Target, a bacterial YhcH/YjgK/YiaL family protein: MIIDNLKNAKLYYNLNDRMARAFKFLDERDLAKLEVGKHEIEVDNIYASVEEYQTKPKEEGRWEGHRKYLDIQYMIKGQELMGCTDLAGMKVIEEYSQEKDILFLEGEGNFFTIKAGNFAIFMPQDIHMPCRAVDQAESVKKVVVKVKL

Starting design, a 63-residue minibinder: GKKERFVRRAKIYFDYLEDRGFGLSDEEYEKYFNEFLKEYNEEKVKTFGELMDAAEDFVEKNR

Folding the sequences together gives this model.
């Protein structure tokens, strides 16, 4: 898991051939005005999902993992807790679905506050639980950029 | 059995949908989850992938 401010995005351009393009999408737009929904950046390889929701208690969350795409989760407005852990010690609850690029797990991990202006990068080995309330439920706007490996 | 696994999978994915992309209220969650369980079962939906597609379509059509 990587947590950093969008101003420092260039430090991560070499993690994957598509990282620079993914971060330029975030840098070149007024994200507050970006519409909720899916945005194609590079067909089959890079897309963004813009989401608005209320954060919920940690105990209501589900651990998830991906294999085909990494996540760049950028907080446009508000804040949330994002859990992260590795696969070791986790119990797979539902096996990987190729169609949805997701599996579900249970176990324990560490939680980090991600505030507006910051992003988290989740690589495939980073089992994560986003969308959790810091103290109480609050409204957030977030963009999740999926980058194919 | 098959029925218990179907209900568990439906709950897992409806929990996921509440958090991601749909932003369901607690009331919407309870309504759509219970209605989904009336409409679908382990005979109609065989894989978790099929369940995920069916749940997404159900919420999209009924919201």
């Amino acid at each position: 898991m990587i947590i950093d401010n969008l101003k420092n995005a260039k430090l991560y351009y070499n993690l994957n051939d598509r990282m620079a393009r993914a971060f330029k999408f975030l840098d070149e737009r007024d994200l507050a005005k970006l519409e909720v929904g899916k945005h194609e950046i590079e067909v089959d390889n890079i897309y963004a999902s813009v989401e608005e929701y209320q954060t919920k208690p940690k105990e209501e969350g589900r651990w998830e993992g991906h294999r085909k795409y990494l996540d760049i989760q950028y907080m446009i407005k508000g804040q949330e807790l994002m859990g992260c852990t590795d696969l070791a010690g986790m119990k797979v609850i539902e096996e990987y679905s190729q169609e949805k690029d997701i599996l579900f797990l249970e176990g324990e991990g560490n939680f980090f506050t991600i505030k507006a202006g910051n992003f988290a990068i989740f690589m495939p080995q980073d089992i994560h639980m986003p969308c959790r309330a810091v103290d109480q439920a609050e409204s957030v706007k977030k963009v999740v950029v999926k980058v194919k490996l | 059995g098959k029925k218990e696994r179907f209900v568990r999978r439906a709950k897992i994915y409806f929990d996921y949908l509440e958090d991601r992309g749909f932003g369901l209220s607690d009331e919407e969650y309870e309504k759509y989850f219970n209605e989904f369980l009336k409409e679908y079962n382990e005979e109609k939906v065989k894989t978790f992938g099929e369940l995920m597609d069916a749940a997404e379509d159900f919420v999209e059509k009924n919201r």

The site spans strands and loops of the target. Acidic residues (E51, E60, E64, E94) and basic ones (K56, R62, K100, R132) lie alongside the nonpolar I102, F104, P130 and C131. The binder meets this surface mainly with helices 1 and 3. All structures and outcomes here come from a prediction model rather than measurement, and real binding may differ. Each design is compared with the baseline, the best design up to that point.

## Design 1: position 11

Changing K to E at position 11 leaves predicted binding about the same. In helix 1, the binder's K11 sits near the like-charged target R62. The glutamate removes that repulsion but only grazes R62, and binder Y13 loses contact with target F104. The starting design remains the baseline.

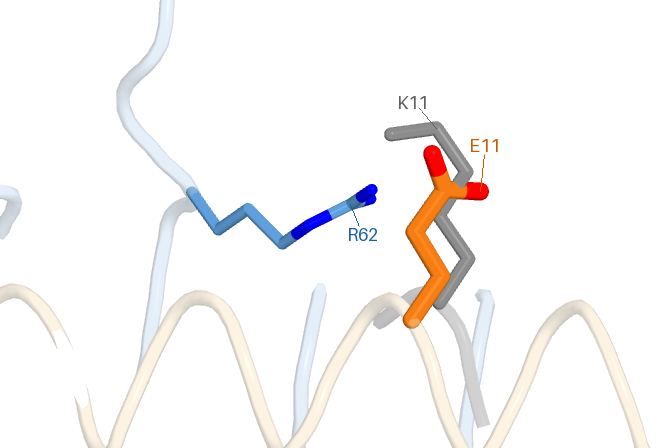
K to E at position 11 beside target R62, with the old side chain in gray, the new one in orange and the target's residues in blue. In every panel, a dashed line is a polar contact in that particular model; the text follows the consensus of the predictions, so the two can differ.

## Design 2: position 15

With D to E at position 15, the prediction is essentially level. Both acids form a salt bridge from helix 1 to target R62, so the extra methylene seems to be tolerated. Binder Y13 again leaves target F104. The baseline keeps D15.

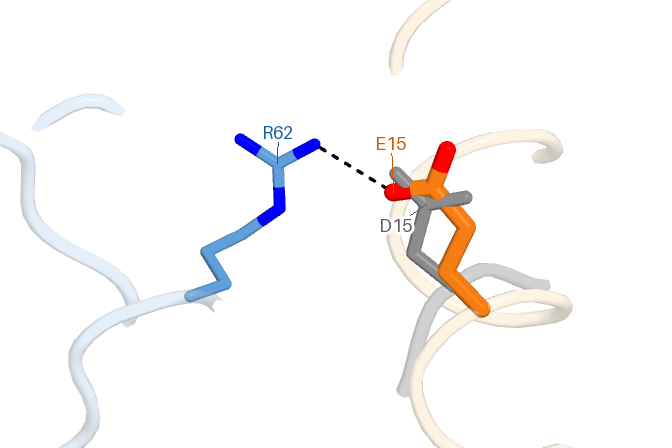
D to E at position 15, with target R62.

## Design 3: position 8

R to L at position 8 is predicted to bind worse and is not kept. The binder's R8, early in helix 1, forms a salt bridge with target E94. Leucine has no charge to offer, a plausible cause, but the model cannot place it reliably, so its contacts are unknown.

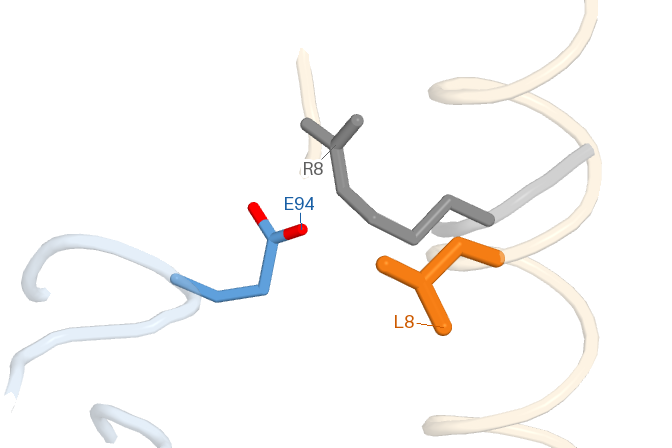
R to L at position 8, with target E94.

## Design 4: position 8

R to F at position 8 comes out behind in the prediction, and R8 stays. The placement is again uncertain. Neither nonpolar replacement can pair with target E94, which suggests that charge serves this baseline better than hydrophobic bulk.

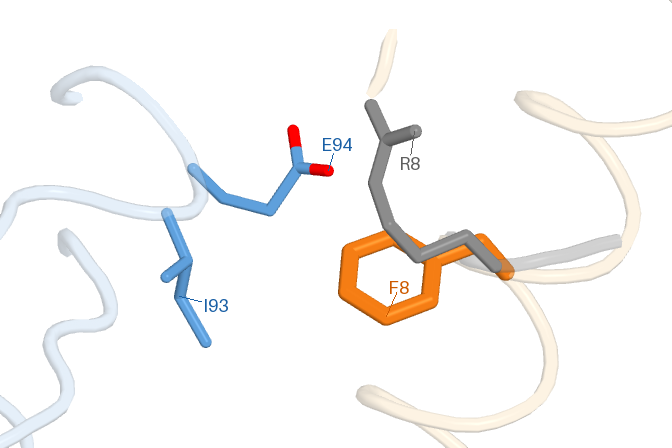
R to F at position 8, with target I93 and E94.

## Design 5: position 18

The change of E to R at position 18 is computed to be favorable. In helix 1, the binder's E18 rests against target K56 and forms a salt bridge with it, but also lies near the acidic target E60. Arginine reverses the arrangement: it pairs with E60 and still lies against K56, now a like charge. Relief of the repulsion with E60, the new salt bridge, or both may explain the gain, which comes despite binder Y13 leaving target F104. This design becomes the baseline.

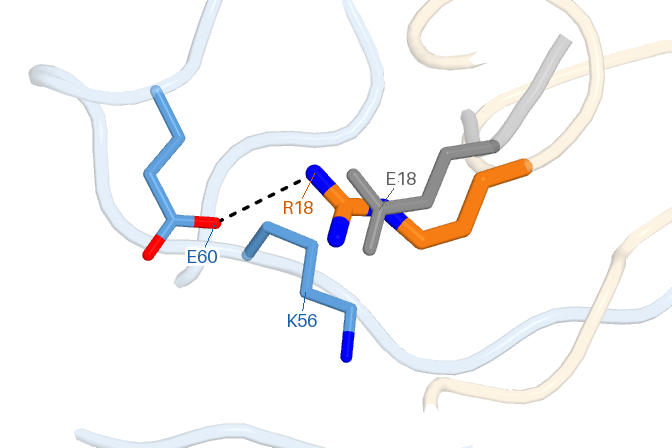
E to R at position 18, with target K56 and E60.

## Design 6: position 48

A design with F to H at position 48 is predicted to bind worse. The binder's F48, in helix 3, lies against target E94 and F104. Histidine moves to target E95, touching it and hydrogen bonding to its backbone. Binder Y13 regains target F104, while binder R20 loses a contact with target C131. The polar bond apparently does not repay the lost nonpolar packing, and F48 is retained.

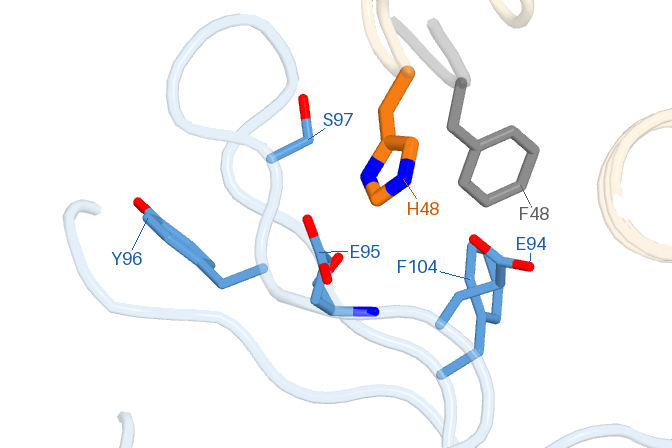
F to H at position 48, with target E94, E95, Y96, S97 and F104.

## Design 7: positions 11, 20 and 21

Together, K to Y at position 11, R to Y at position 20 and G to S at position 21 come out behind in the prediction. The binder's Y11 only brushes target R62, and loop residue S21, like the glycine, hardly reaches target E51. At the end of helix 1, binder Y20 keeps the arginine's packing on target P130 and C131 but gives up its salt bridges to E51 and E64. That loss is a candidate cause, though this design cannot separate the changes. None is kept.

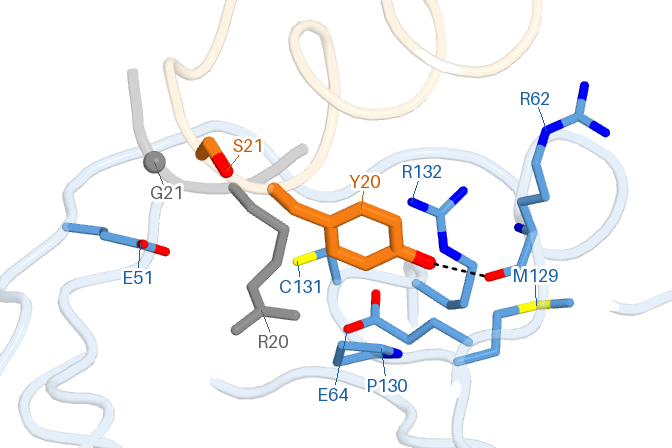
R to Y at position 20 and G to S at position 21, with target E51, R62, E64, M129, P130, C131 and R132.

## Design 8: position 15

D to E at position 15, now on the baseline carrying R18, makes no clear difference to the prediction. The salt bridge to target R62 persists with either side-chain length, and D15 stays.

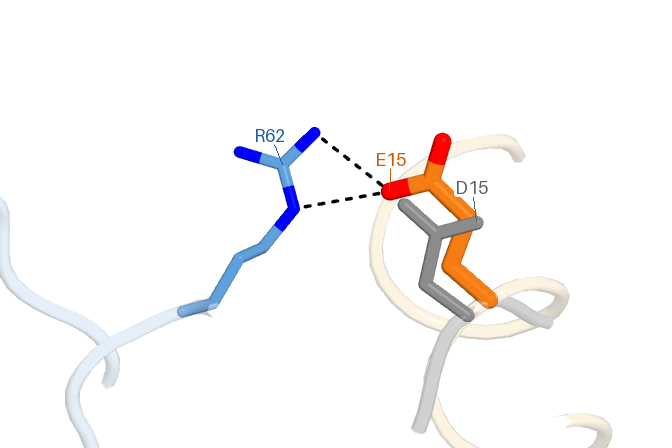
D to E at position 15, shown with target R62.

## Design 9: position 19

D to W at position 19 is predicted to bind far worse. The binder's D19, in helix 1, touches target C131 and forms a salt bridge with R132. Tryptophan lies against target Y53 and C131 but cannot replace that charge pair. Binder Y16 gains contact with target E64, yet binder I12 leaves target E94, binder R18 leaves target K56, and binder R20 loses its bridge to target E64. These scattered losses suggest that the large ring disturbs the seating of the helix. The baseline is unchanged.

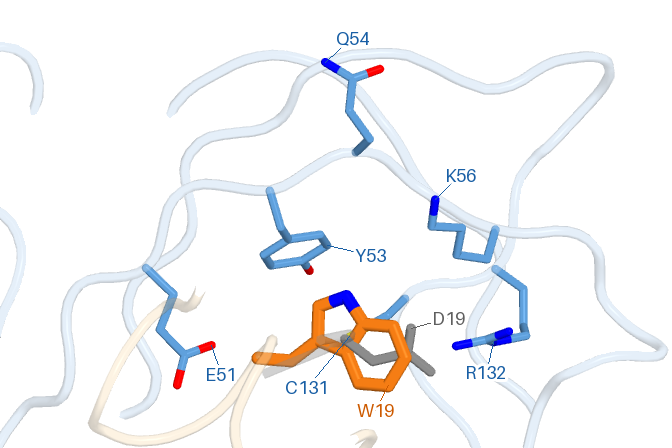
D to W at position 19, with target E51, Y53, Q54, K56, C131 and R132.

## Design 10: position 26

D to L at position 26 is computed to be unfavorable and is dropped. From helix 2, the binder's D26 forms a salt bridge with target K56. Leucine finds no lasting contact, so the charge pair is lost with nothing in return. Binder R20 also slips off target C131.

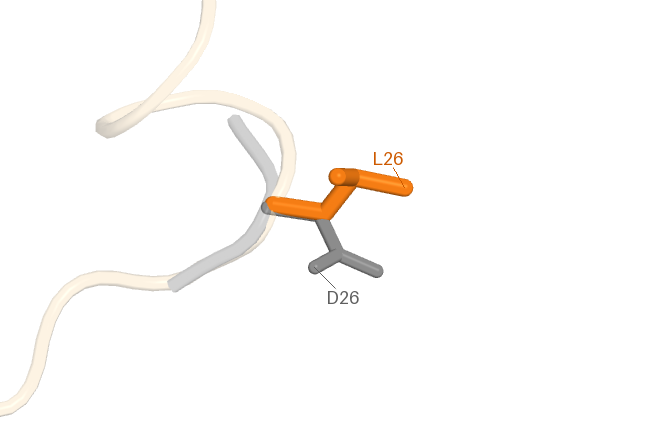
D to L at position 26, with the old binder overlaid on the new pose and no target residue near enough to draw.

## Design 11: position 48

With F to Y at position 48, the design comes out behind in the prediction. Tyrosine keeps the packing on target E94 and F104, and binder Y13 regains target F104, so the contacts do not explain the result. Given the histidine outcome, a polar group may be costly here. F48 stays.

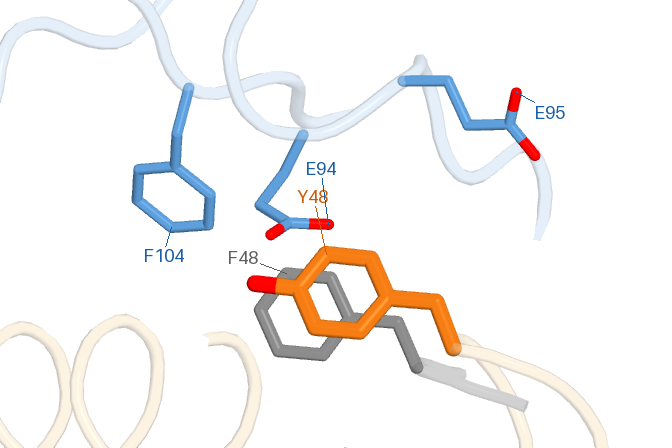
F to Y at position 48, with target E94, E95 and F104.

## Design 12: position 20

R to Y at position 20, on its own, is predicted to bind worse. Tyrosine hydrogen bonds to target E64 and lies against E64, P130 and C131, and it removes the like charge near target K142. However, both of the arginine's salt bridges disappear, and binder M52 leaves target I102. A neutral donor seems a poor substitute for a cation between target E51 and E64, and this change could account for design 7. R20 is retained.

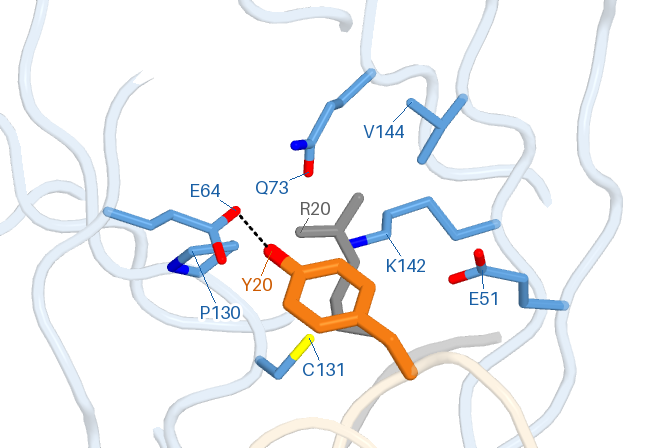
R to Y at position 20, with target E51, E64, Q73, P130, C131, K142 and V144.

## Design 13: position 26

D to W at position 26 comes out behind in the prediction. Like leucine, tryptophan gives up the salt bridge to target K56 and holds no stable contact, although binder R18 gains a backbone hydrogen bond with that lysine. Both results point to the value of the acid, which stays in the baseline.

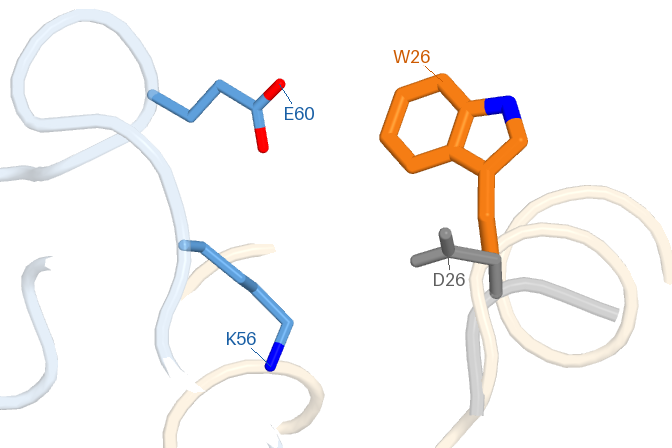
D to W at position 26, with target K56 and E60.

## Design 14: position 9

Changing R to K at position 9 is computed to be unfavorable. The binder's R9, in helix 1, both lies against target E94 and forms a salt bridge with it. Lysine keeps only the packing, perhaps because it lacks the reach and geometry of the guanidinium group. Binder Y13 regains target F104, but binder I12 and R18 lose their packing on target R62 and K56, respectively. R9 stays.

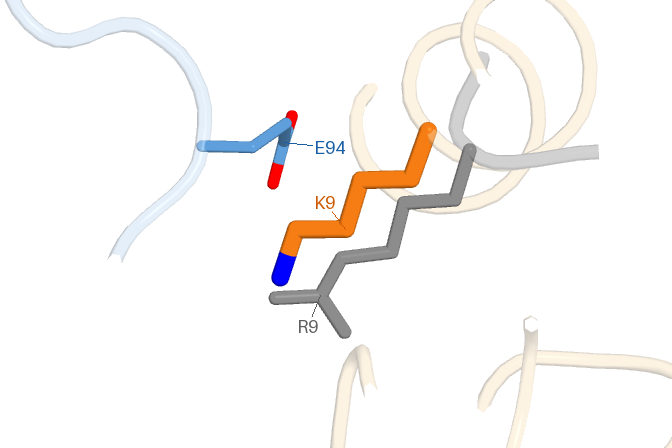
R to K at position 9, with target E94.

## Design 15: position 49

G to D at position 49 comes out ahead in the prediction. The binder's G49, in helix 3, scarcely reaches target S97, whereas aspartate hydrogen bonds to it. Replacing glycine may also steady the helix. Binder Y13 regains target F104, and binder R18 no longer crowds the charge of target K56. The apparent costs are that binder D49 and D53 both lie near the acidic target E99, and binder I12 and M52 leave target E94 and I102, respectively. This design is the new baseline.

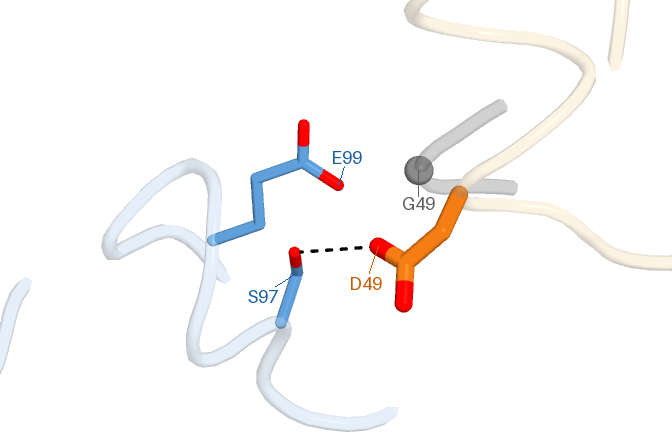
G to D at position 49, with target S97 and E99.

## Design 16: position 15

D to V at position 15 is predicted to bind worse and is not adopted. Valine loses the salt bridge and only skims target E60 and R62. Binder K11 moves away from target R62, binder I12 trades R62 for target I93, and binder D19 leaves target C131. Since glutamate is tolerated here, negative charge appears to matter more than exact length.

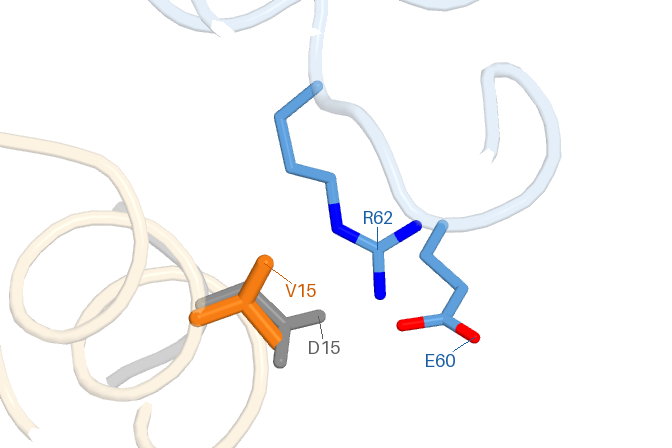
D to V at position 15, with target E60 and R62.

## Design 17: position 18

R to Q at position 18 is about even with the baseline in the prediction. Glutamine still lies against target K56 but has no salt bridge to E60. That bridge therefore seems dispensable, and the gain in design 5 may owe more to removing an acid beside E60. The baseline keeps R18.

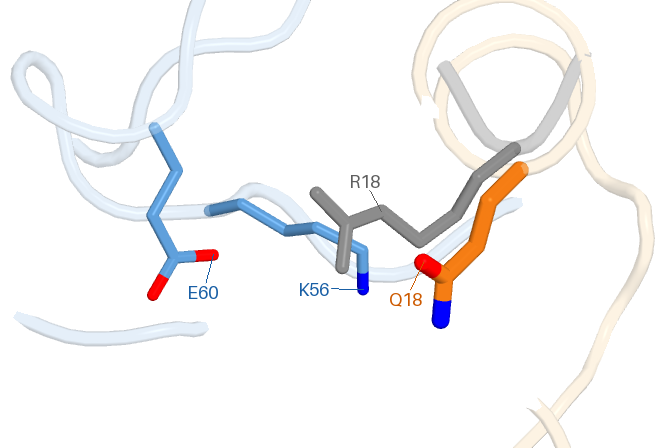
R to Q at position 18, with target K56 and E60.

## Design 18: positions 7, 24 and 56

The combination of V to I at position 7, L to K at position 24 and E to D at position 56 is predicted to bind better. Binder positions 7, in helix 1, and 24, in a loop, make no persistent target contact before or after. In helix 3, binder D56 preserves the salt bridge to target K100 with a shorter side chain. Binder R20 now lies against target E51 instead of forming a salt bridge with it. The contacts offer no clear explanation, and no single change can be credited. All three are carried forward.

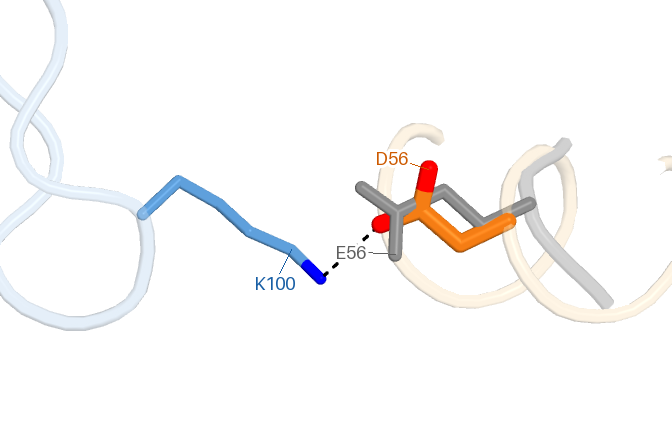
E to D at position 56, with target K100.

## The final design and the target's preferences

Design 18 is the best overall, with the sequence: GKKERFIRRAKIYFDYLRDRGFGKSDEEYEKYFNEFLKEYNEEKVKTFDELMDAADDFVEKNR

It differs from the start at I7, R18, K24, D49 and D56. It is predicted to bind far better than the starting design, and its interface is modelled with confidence.

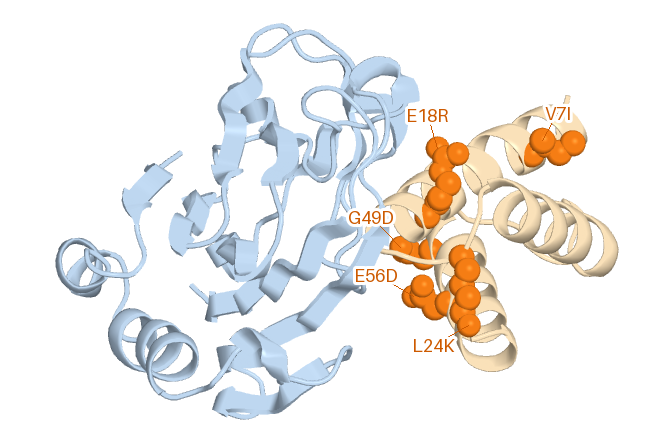
The final complex, with the target in pale blue, the binder in pale orange and the side chains that differ from the start as orange spheres.

The predictions favor a binder that matches this target's alternating charges. They prefer arginine at binder positions 9 and 20, facing target E94 and E64, and acids at 15, 19 and 26, facing target R62, R132 and K56. Arginine also outperforms nonpolar residues at position 8, although its salt bridge is absent from the final model. Position 18 does well with arginine or glutamine beside target E60, and aspartate at 49 offers a hydrogen bond to target S97.

The nonpolar center is target F104, covered by binder I12, Y13, Y16 and F48, with phenylalanine preferred over histidine or tyrosine at 48. Binder M52, D53 and D56 gather around target K100, though none is tested alone.

The predictions argue against trading salt bridges for hydrophobic or aromatic bulk, above all tryptophan at position 19. They also disfavor an acid at 18 and the seemingly conservative lysine at 9.